Scientist: The target is a bacterial DUF2750 domain-containing protein: MTNRKKEINSILSLKIEEIYLLSIKRIAEYEEVWILDDDGILTYGDEEQIYFPIWPEKIFAELNAINEWEAAQPYSIPLEEFLLDFIPNLIENNYFLSVFPRENAENFIVHPKDFARDINEYIDEYFGESYELTYL

The starting binder is a nanobody: EVQLVESGGGLVKPGGSLRLSCAASGFAFAFYAMFWFRQAPGKEREFVSAINWRGSTDYADSVKGRFTISRDNAKNSLYLQMNSLRAEDTAVYYCVTKIPIPPRNDYYWGQGTLVTVSS

Computed backbone of the complex, before any changes:
Amino acid sequence: MTNRKKEINSILSLKIEEIYLLSIKRIAEYEEVWILDDDGILTYGDEEQIYFPIWPEKIFAELNAINEWEAAQPYSIPLEEFLLDFIPNLIENNYFLSVFPRENAENFIVHPKDFARDINEYIDEYFGESYELTYL
Amino acid sequence: EVQLVESGGGLVKPGGSLRLSCAASGFAFAFYAMFWFRQAPGKEREFVSAINWRGSTDYADSVKGRFTISRDNAKNSLYLQMNSLRAEDTAVYYCVTKIPIPPRNDYYWGQGTLVTVSS
């Protein structure tokens, strides 16, 4: 088993709170957010609440392109674009984020404002910078 | 609730032009692909054009080079510029979006706007 494959398996085995913290760290470090695309950004939920799934790396989004999402393709959104353009749209339309959904595991659901705050706090703490976000 | 409202249809002579508009509301317009479909009397609905959330476009062969799809995400609006119109373009034109919500993909359709191309 390769070192990369061992790392992936270790990450997939993390507890739900650990997967969120890792996602914040990697999204901030890589400066991109991954989604799945099939004639639109894939979402899930019902008429009362829609969840917008995101992943910190391409491979983790790809692992979820199964079943009804089999035809979907991974796509990366630059972090600045996500925070400045996507988050306000999610707030306006009452979407929640689903961070790092995994097969056979509970999903971490977070309000877009709380996610953006967590990212900015991480970036400020470890890089000494932050984004100016009018919706916080 | 998802709403798609088309406008801009009318009577036009062959070789003329029309610009269709679609006002969208009730969903995150910028995240989803938008489509134009049309239905001529006595025929099945057919694909005309698509534009994805990234702005990439696609066209039916019968309209390539004559029709241009565009979107304005700030105005939640979709457009279809139709040039060099022909009698066979006569149809009701529908604004359509696909909002993929597993386990099913939901398509949402506007009411349509009539385009008549006649001498």

How does it sit?

Colleague: Nothing here is measured; structures and binding effects alike are predictions. Numbering runs sequentially along each chain, without an antibody scheme.

In CDR1, the binder's Phe31 nestles among target Ile41, Phe52, Phe86, Asn89, Leu90 and Tyr95, with a backbone hydrogen bond to Ile41. In CDR2, Trp53 and Arg54 meet target Asp37 and Tyr75. In CDR3, Lys98 forms salt bridges with target Asp38 and Asp39, while residues 100 to 102 reach target Leu42, Tyr44, Glu68 and Trp69. This design is our incumbent, the one each variant is built on and compared with until it is displaced.

Scientist: What does A28M do in CDR1?

Colleague: That variant is predicted to bind much more weakly. Ala28 rests against target Asn93 and Tyr95, whereas with methionine the binder cannot be placed reliably. The longer side chain may lack room.

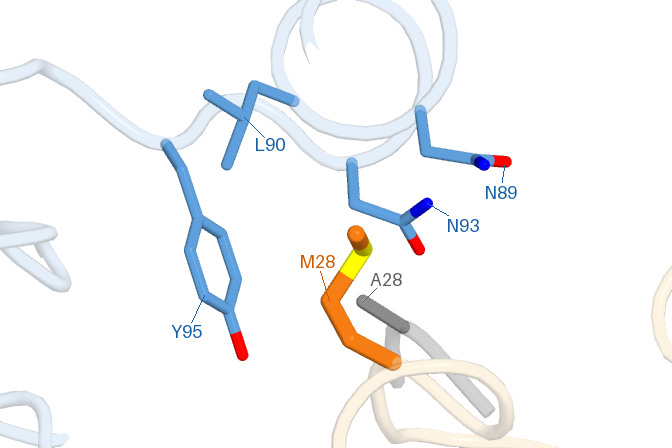
A28M beside target Asn93 and Tyr95, with the old side chain gray, the new one orange and target residues blue. In every panel, a dashed line is a polar contact in that particular model; only those that persist from model to model count as bonds in the text.

Scientist: And I101L in CDR3?

Colleague: Predicted binding is essentially unchanged. Leucine keeps isoleucine's contact with target Tyr44 and adds Thr43, for no evident benefit, so Ile101 stays.

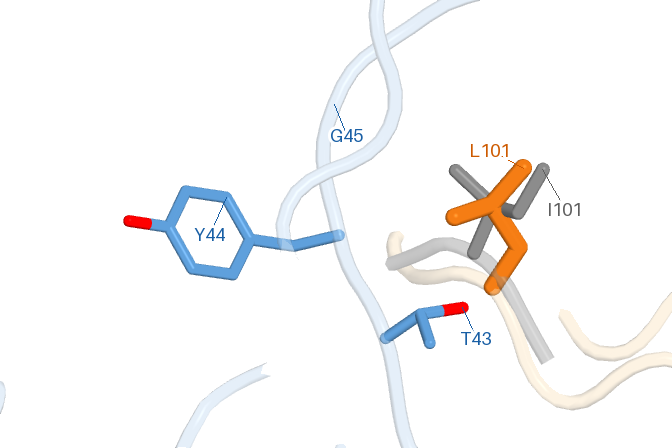
I101L near target Thr43, Tyr44 and Gly45.

Scientist: What about F31P?

Colleague: It is predicted to bind more weakly. Proline retains target Ile41 and Phe52 but no longer reaches Phe86, Asn89, Leu90 or Tyr95. Neighboring binder residues gain backbone hydrogen bonds, but links to target Asp38 and Asp39 are lost.

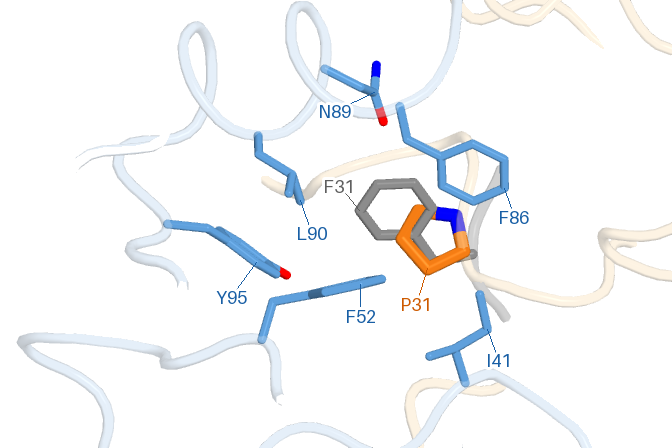
F31P among target Ile41, Phe52 and Phe86.

Scientist: And F31W?

Colleague: Weaker binding is expected here too. Tryptophan keeps phenylalanine's partners, but the binder's Trp53 loses target Ile77, suggesting that the larger ring disturbs nearby packing.

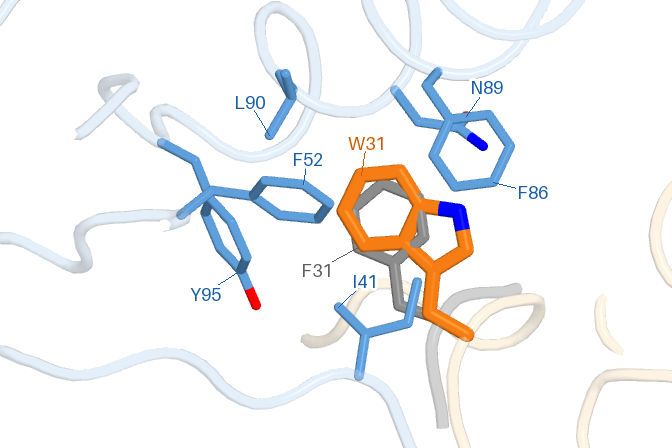
F31W among target Ile41, Phe52, Phe86 and Tyr95.

Scientist: How does A28V fare?

Colleague: It is modelled as binding more weakly. Valine keeps target Asn93 and Tyr95 and adds Asn89, while the binder's Phe35 reaches target Asp39. Those contacts don't explain the decline, though crowding could.

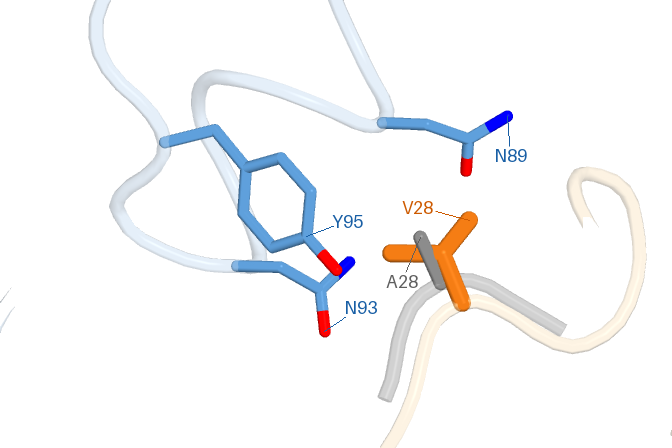
A28V beside target Asn89, Asn93 and Tyr95.

Scientist: Suppose F31I comes together with K98Y?

Colleague: The pair is predicted to bind more weakly. Isoleucine loses target Asn89 and Leu90, and tyrosine gives up lysine's salt bridges without finding a stable partner. Other contacts shift too, and neither mutation can be blamed alone.

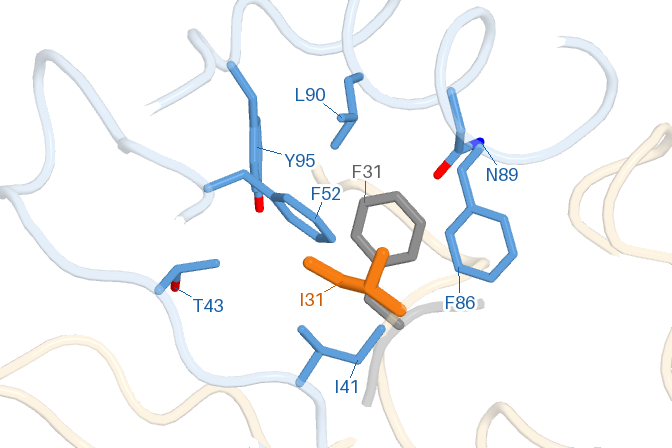
F31I among target Ile41, Phe52, Phe86 and Tyr95.

Scientist: What happens with A30R in CDR1?

Colleague: This variant is predicted to bind more tightly and becomes the incumbent. Alanine only grazes target Asn89. Arginine lies along Phe86 and Asn89 and forms salt bridges with Glu81 and Asp85, so its length and positive charge appear to suit this acidic helical surface.

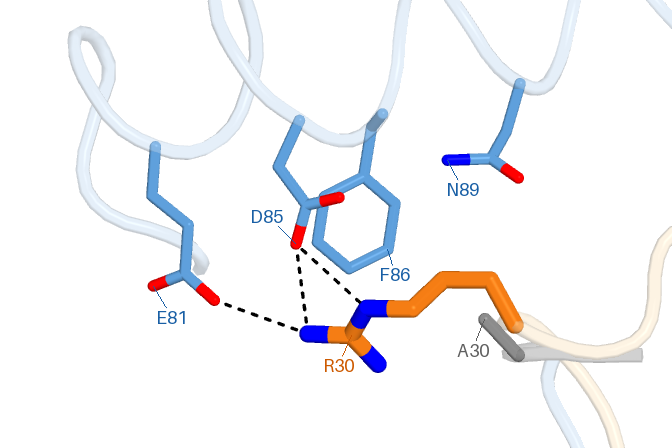
A30R with target Glu81, Asp85, Phe86 and Asn89.

Scientist: With Arg30 in the binder, what does F31W do?

Colleague: Predicted binding becomes much weaker. Position 31 keeps its partners, but Trp53 again loses target Ile77, and Arg30 loses target Glu81 and Phe86. The extra bulk seems to cost its neighbors their grip.

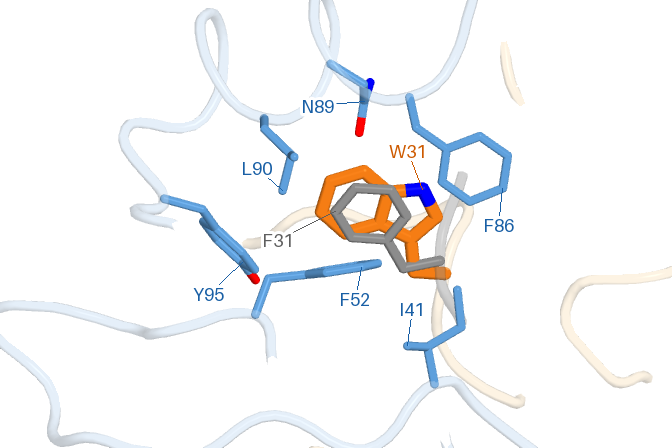
F31W with target Ile41, Phe86 and Asn89.

Scientist: And F27L in CDR1, combined with K98R?

Colleague: Together they leave predicted binding about the same, and neither is kept. Either residue at 27 only brushes target Asn93. Lys98 has little contact with target Asp38 and Asp39 in this incumbent; arginine makes a salt bridge to Asp38 and a hydrogen bond to its backbone, without a net gain for the pair.

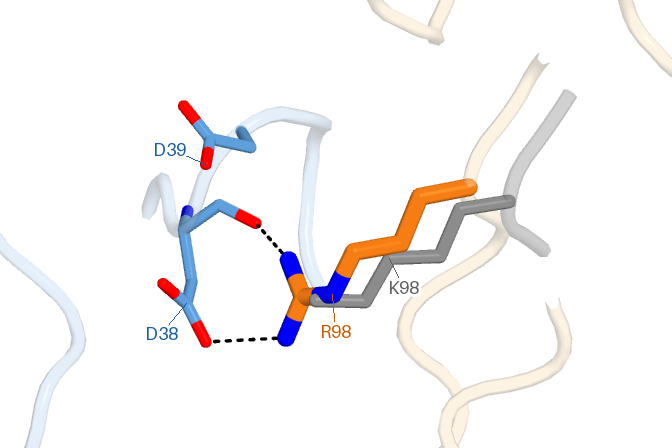
K98R beside target Asp38 and Asp39.

Scientist: What about R30H?

Colleague: The histidine variant is expected to bind more weakly. It touches target Phe86 but loses Asn89 and the salt bridges to Glu81 and Asp85, probably because it is shorter than arginine and mostly uncharged.

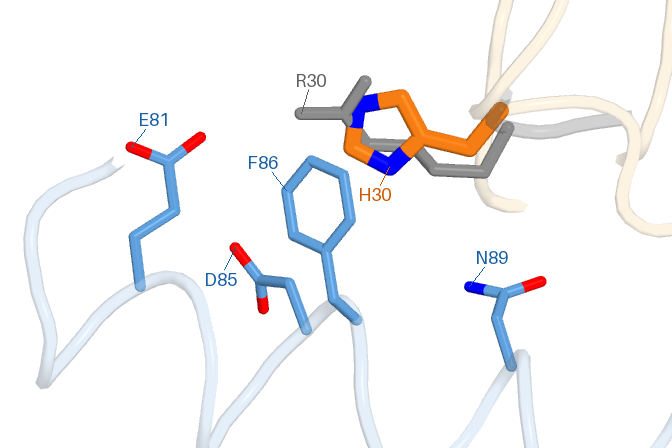
R30H with target Glu81, Asp85 and Phe86.

Scientist: How does F31V compare?

Colleague: It is predicted to bind about as tightly, so Phe31 stays. Valine keeps target Ile41, Phe52 and Phe86 but loses the rest of the pocket. Meanwhile, the binder's backbone gains hydrogen bonds from Phe27 to target Asn93, and from Phe29 and Arg30 to target Asn89, which may compensate.

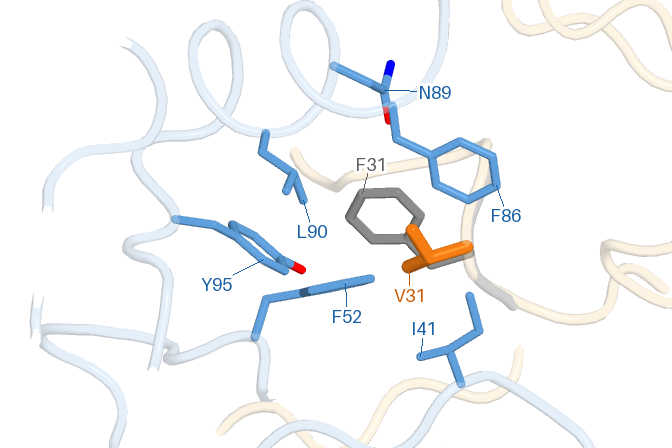
F31V among target Ile41, Phe52 and Phe86.

Scientist: And A28L?

Colleague: Much weaker binding is predicted. Alanine's fit against target Asn93 and Tyr95 gives way to an uncertain placement of the binder. Alongside methionine and valine, this suggests that the site needs a very small residue.

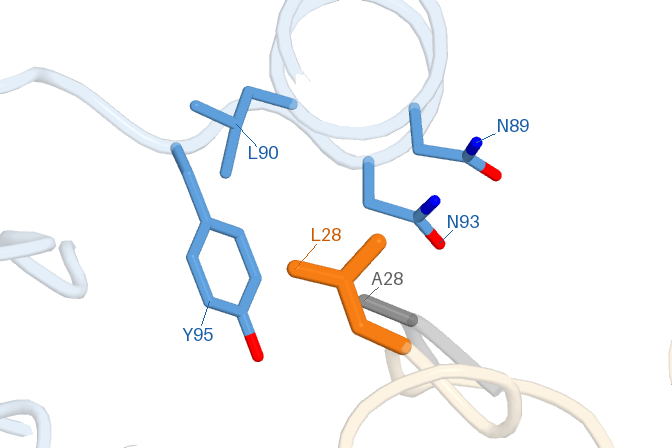
A28L near target Asn89, Asn93 and Tyr95.

Scientist: What does P102R do in CDR3?

Colleague: Modelled binding hardly changes, and proline stays. Arginine keeps target Tyr44 and Glu68, adds Trp69 and forms a salt bridge with Glu68, while the loop gains backbone hydrogen bonds to target Thr43. The contacts don't explain why this brings no advantage.

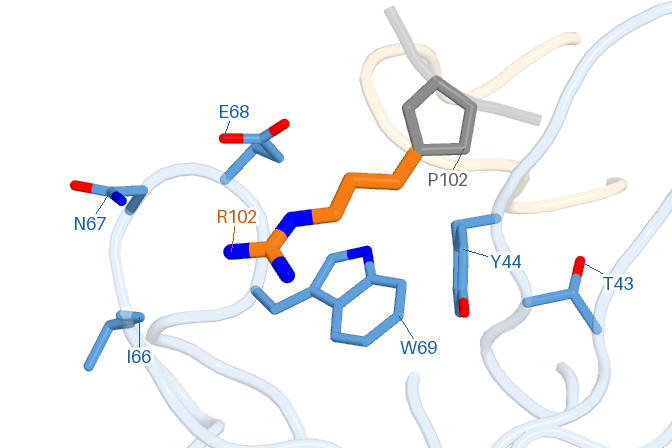
P102R with target Thr43, Tyr44, Glu68 and Trp69.

Scientist: And P100S in the same loop?

Colleague: It is predicted to bind more tightly, so Ser100 joins Arg30 in the incumbent. Proline leans on target Leu42, whereas serine only skims Thr43, so contacts don't account for the gain. Removing proline's ring may let the backbone settle more comfortably.

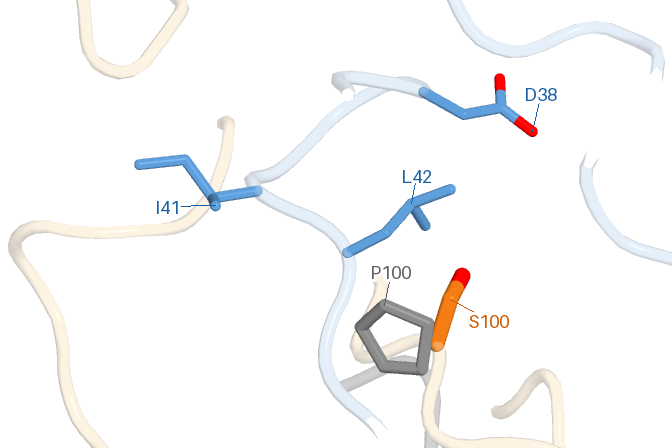
P100S near target Asp38, Ile41 and Leu42.

Scientist: How does F31W fare on this incumbent?

Colleague: It is expected to bind much more weakly. Tryptophan gains a hydrogen bond to target Asn89 but loses Phe52, Leu90 and Tyr95. Despite gains elsewhere, the binder's Arg30 and Trp53 also shed contacts, again suggesting an oversized ring.

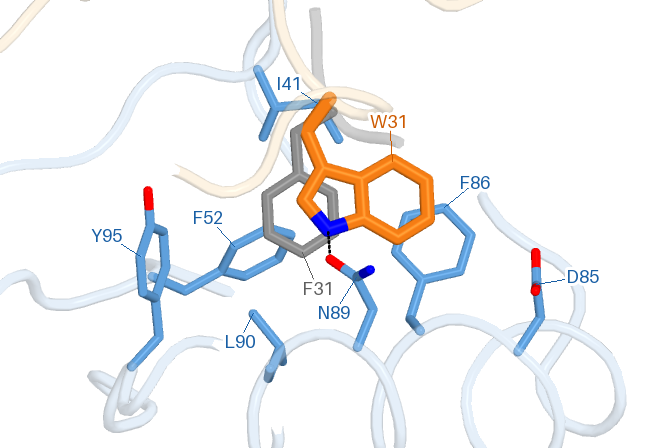
F31W among target Phe52, Asn89, Leu90 and Tyr95.

Scientist: What about R54W in CDR2?

Colleague: Tighter binding is predicted, and the mutation is carried forward. Arginine has a salt bridge to target Asp37 and a hydrogen bond to Tyr75. Tryptophan gives up both bonds and lies against the same residues, while the binder's Trp53 loses its packing against Asp37. A broad ring may cover this patch better than a flexible charged chain.

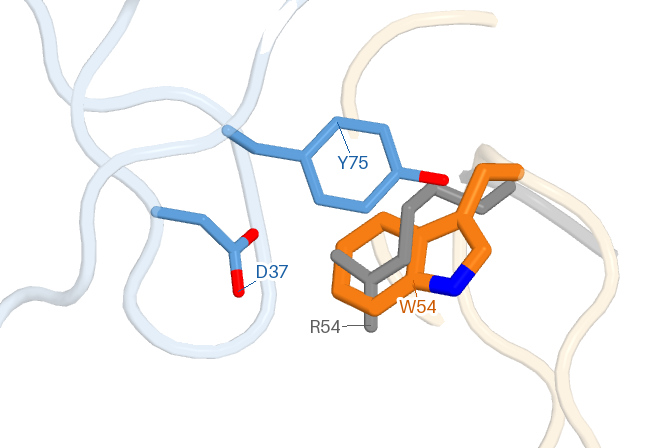
R54W beside target Asp37 and Tyr75.

Scientist: And A33K in CDR1, together with P102Y?

Colleague: The pair is predicted to bind more tightly, and both enter the incumbent. Lys33 trades alanine's backbone hydrogen bond with target Asp39 for a salt bridge. Where Pro102 makes only glancing contact, Tyr102 lies against target Tyr44, Glu68 and Trp69 and pairs its backbone with Thr43 and Gly45. The binder's Lys98 and Ser100 also gain hydrogen bonds, to target Asp38 and Thr43 respectively. Charge matching and aromatic packing could both help, but their contributions cannot be separated.

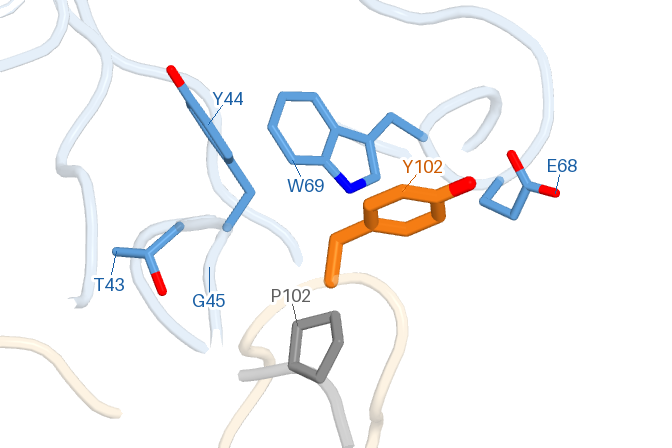
P102Y with target Thr43, Tyr44, Gly45, Glu68 and Trp69.

Scientist: Which design is best overall?

Colleague: The one carrying A30R, A33K, R54W, P100S and P102Y. It is predicted to bind much more tightly than the start, with a confidently modelled interface. Its sequence is: EVQLVESGGGLVKPGGSLRLSCAASGFAFRFYKMFWFRQAPGKEREFVSAINWWGSTDYADSVKGRFTISRDNAKNSLYLQMNSLRAEDTAVYYCVTKISIYPRNDYYWGQGTLVTVSS

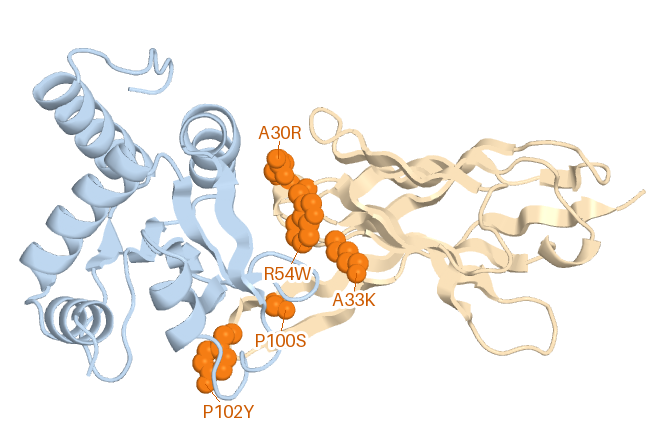
The final complex, with the target pale blue, the binder pale orange and side chains that differ from the start as orange spheres.

Scientist: So what does this target want from a binder?

Colleague: The predictions favor a hydrophobic core bordered by positive charges. The binder's Phe31 and Trp53 supply that core around target Ile41 and Phe86, with valine tolerated at 31 when Arg30 is present. Position 30 favors a long, positive side chain reaching target Glu81 and Asp85, position 54 a broad aromatic against target Tyr75, and position 100 serine over proline. Isoleucine or leucine serves at 101. Lys33 and Tyr102 are favored as a pair, the lysine joining the binder's Lys98 at target Asp39 and the tyrosine meeting target Tyr44 and Trp69.

They disfavor enlarging the binder's Ala28, placing tryptophan or proline at 31, and swapping Arg30 for histidine. Extra contacts alone are a poor guide, especially when a bigger side chain disturbs those its neighbors already make.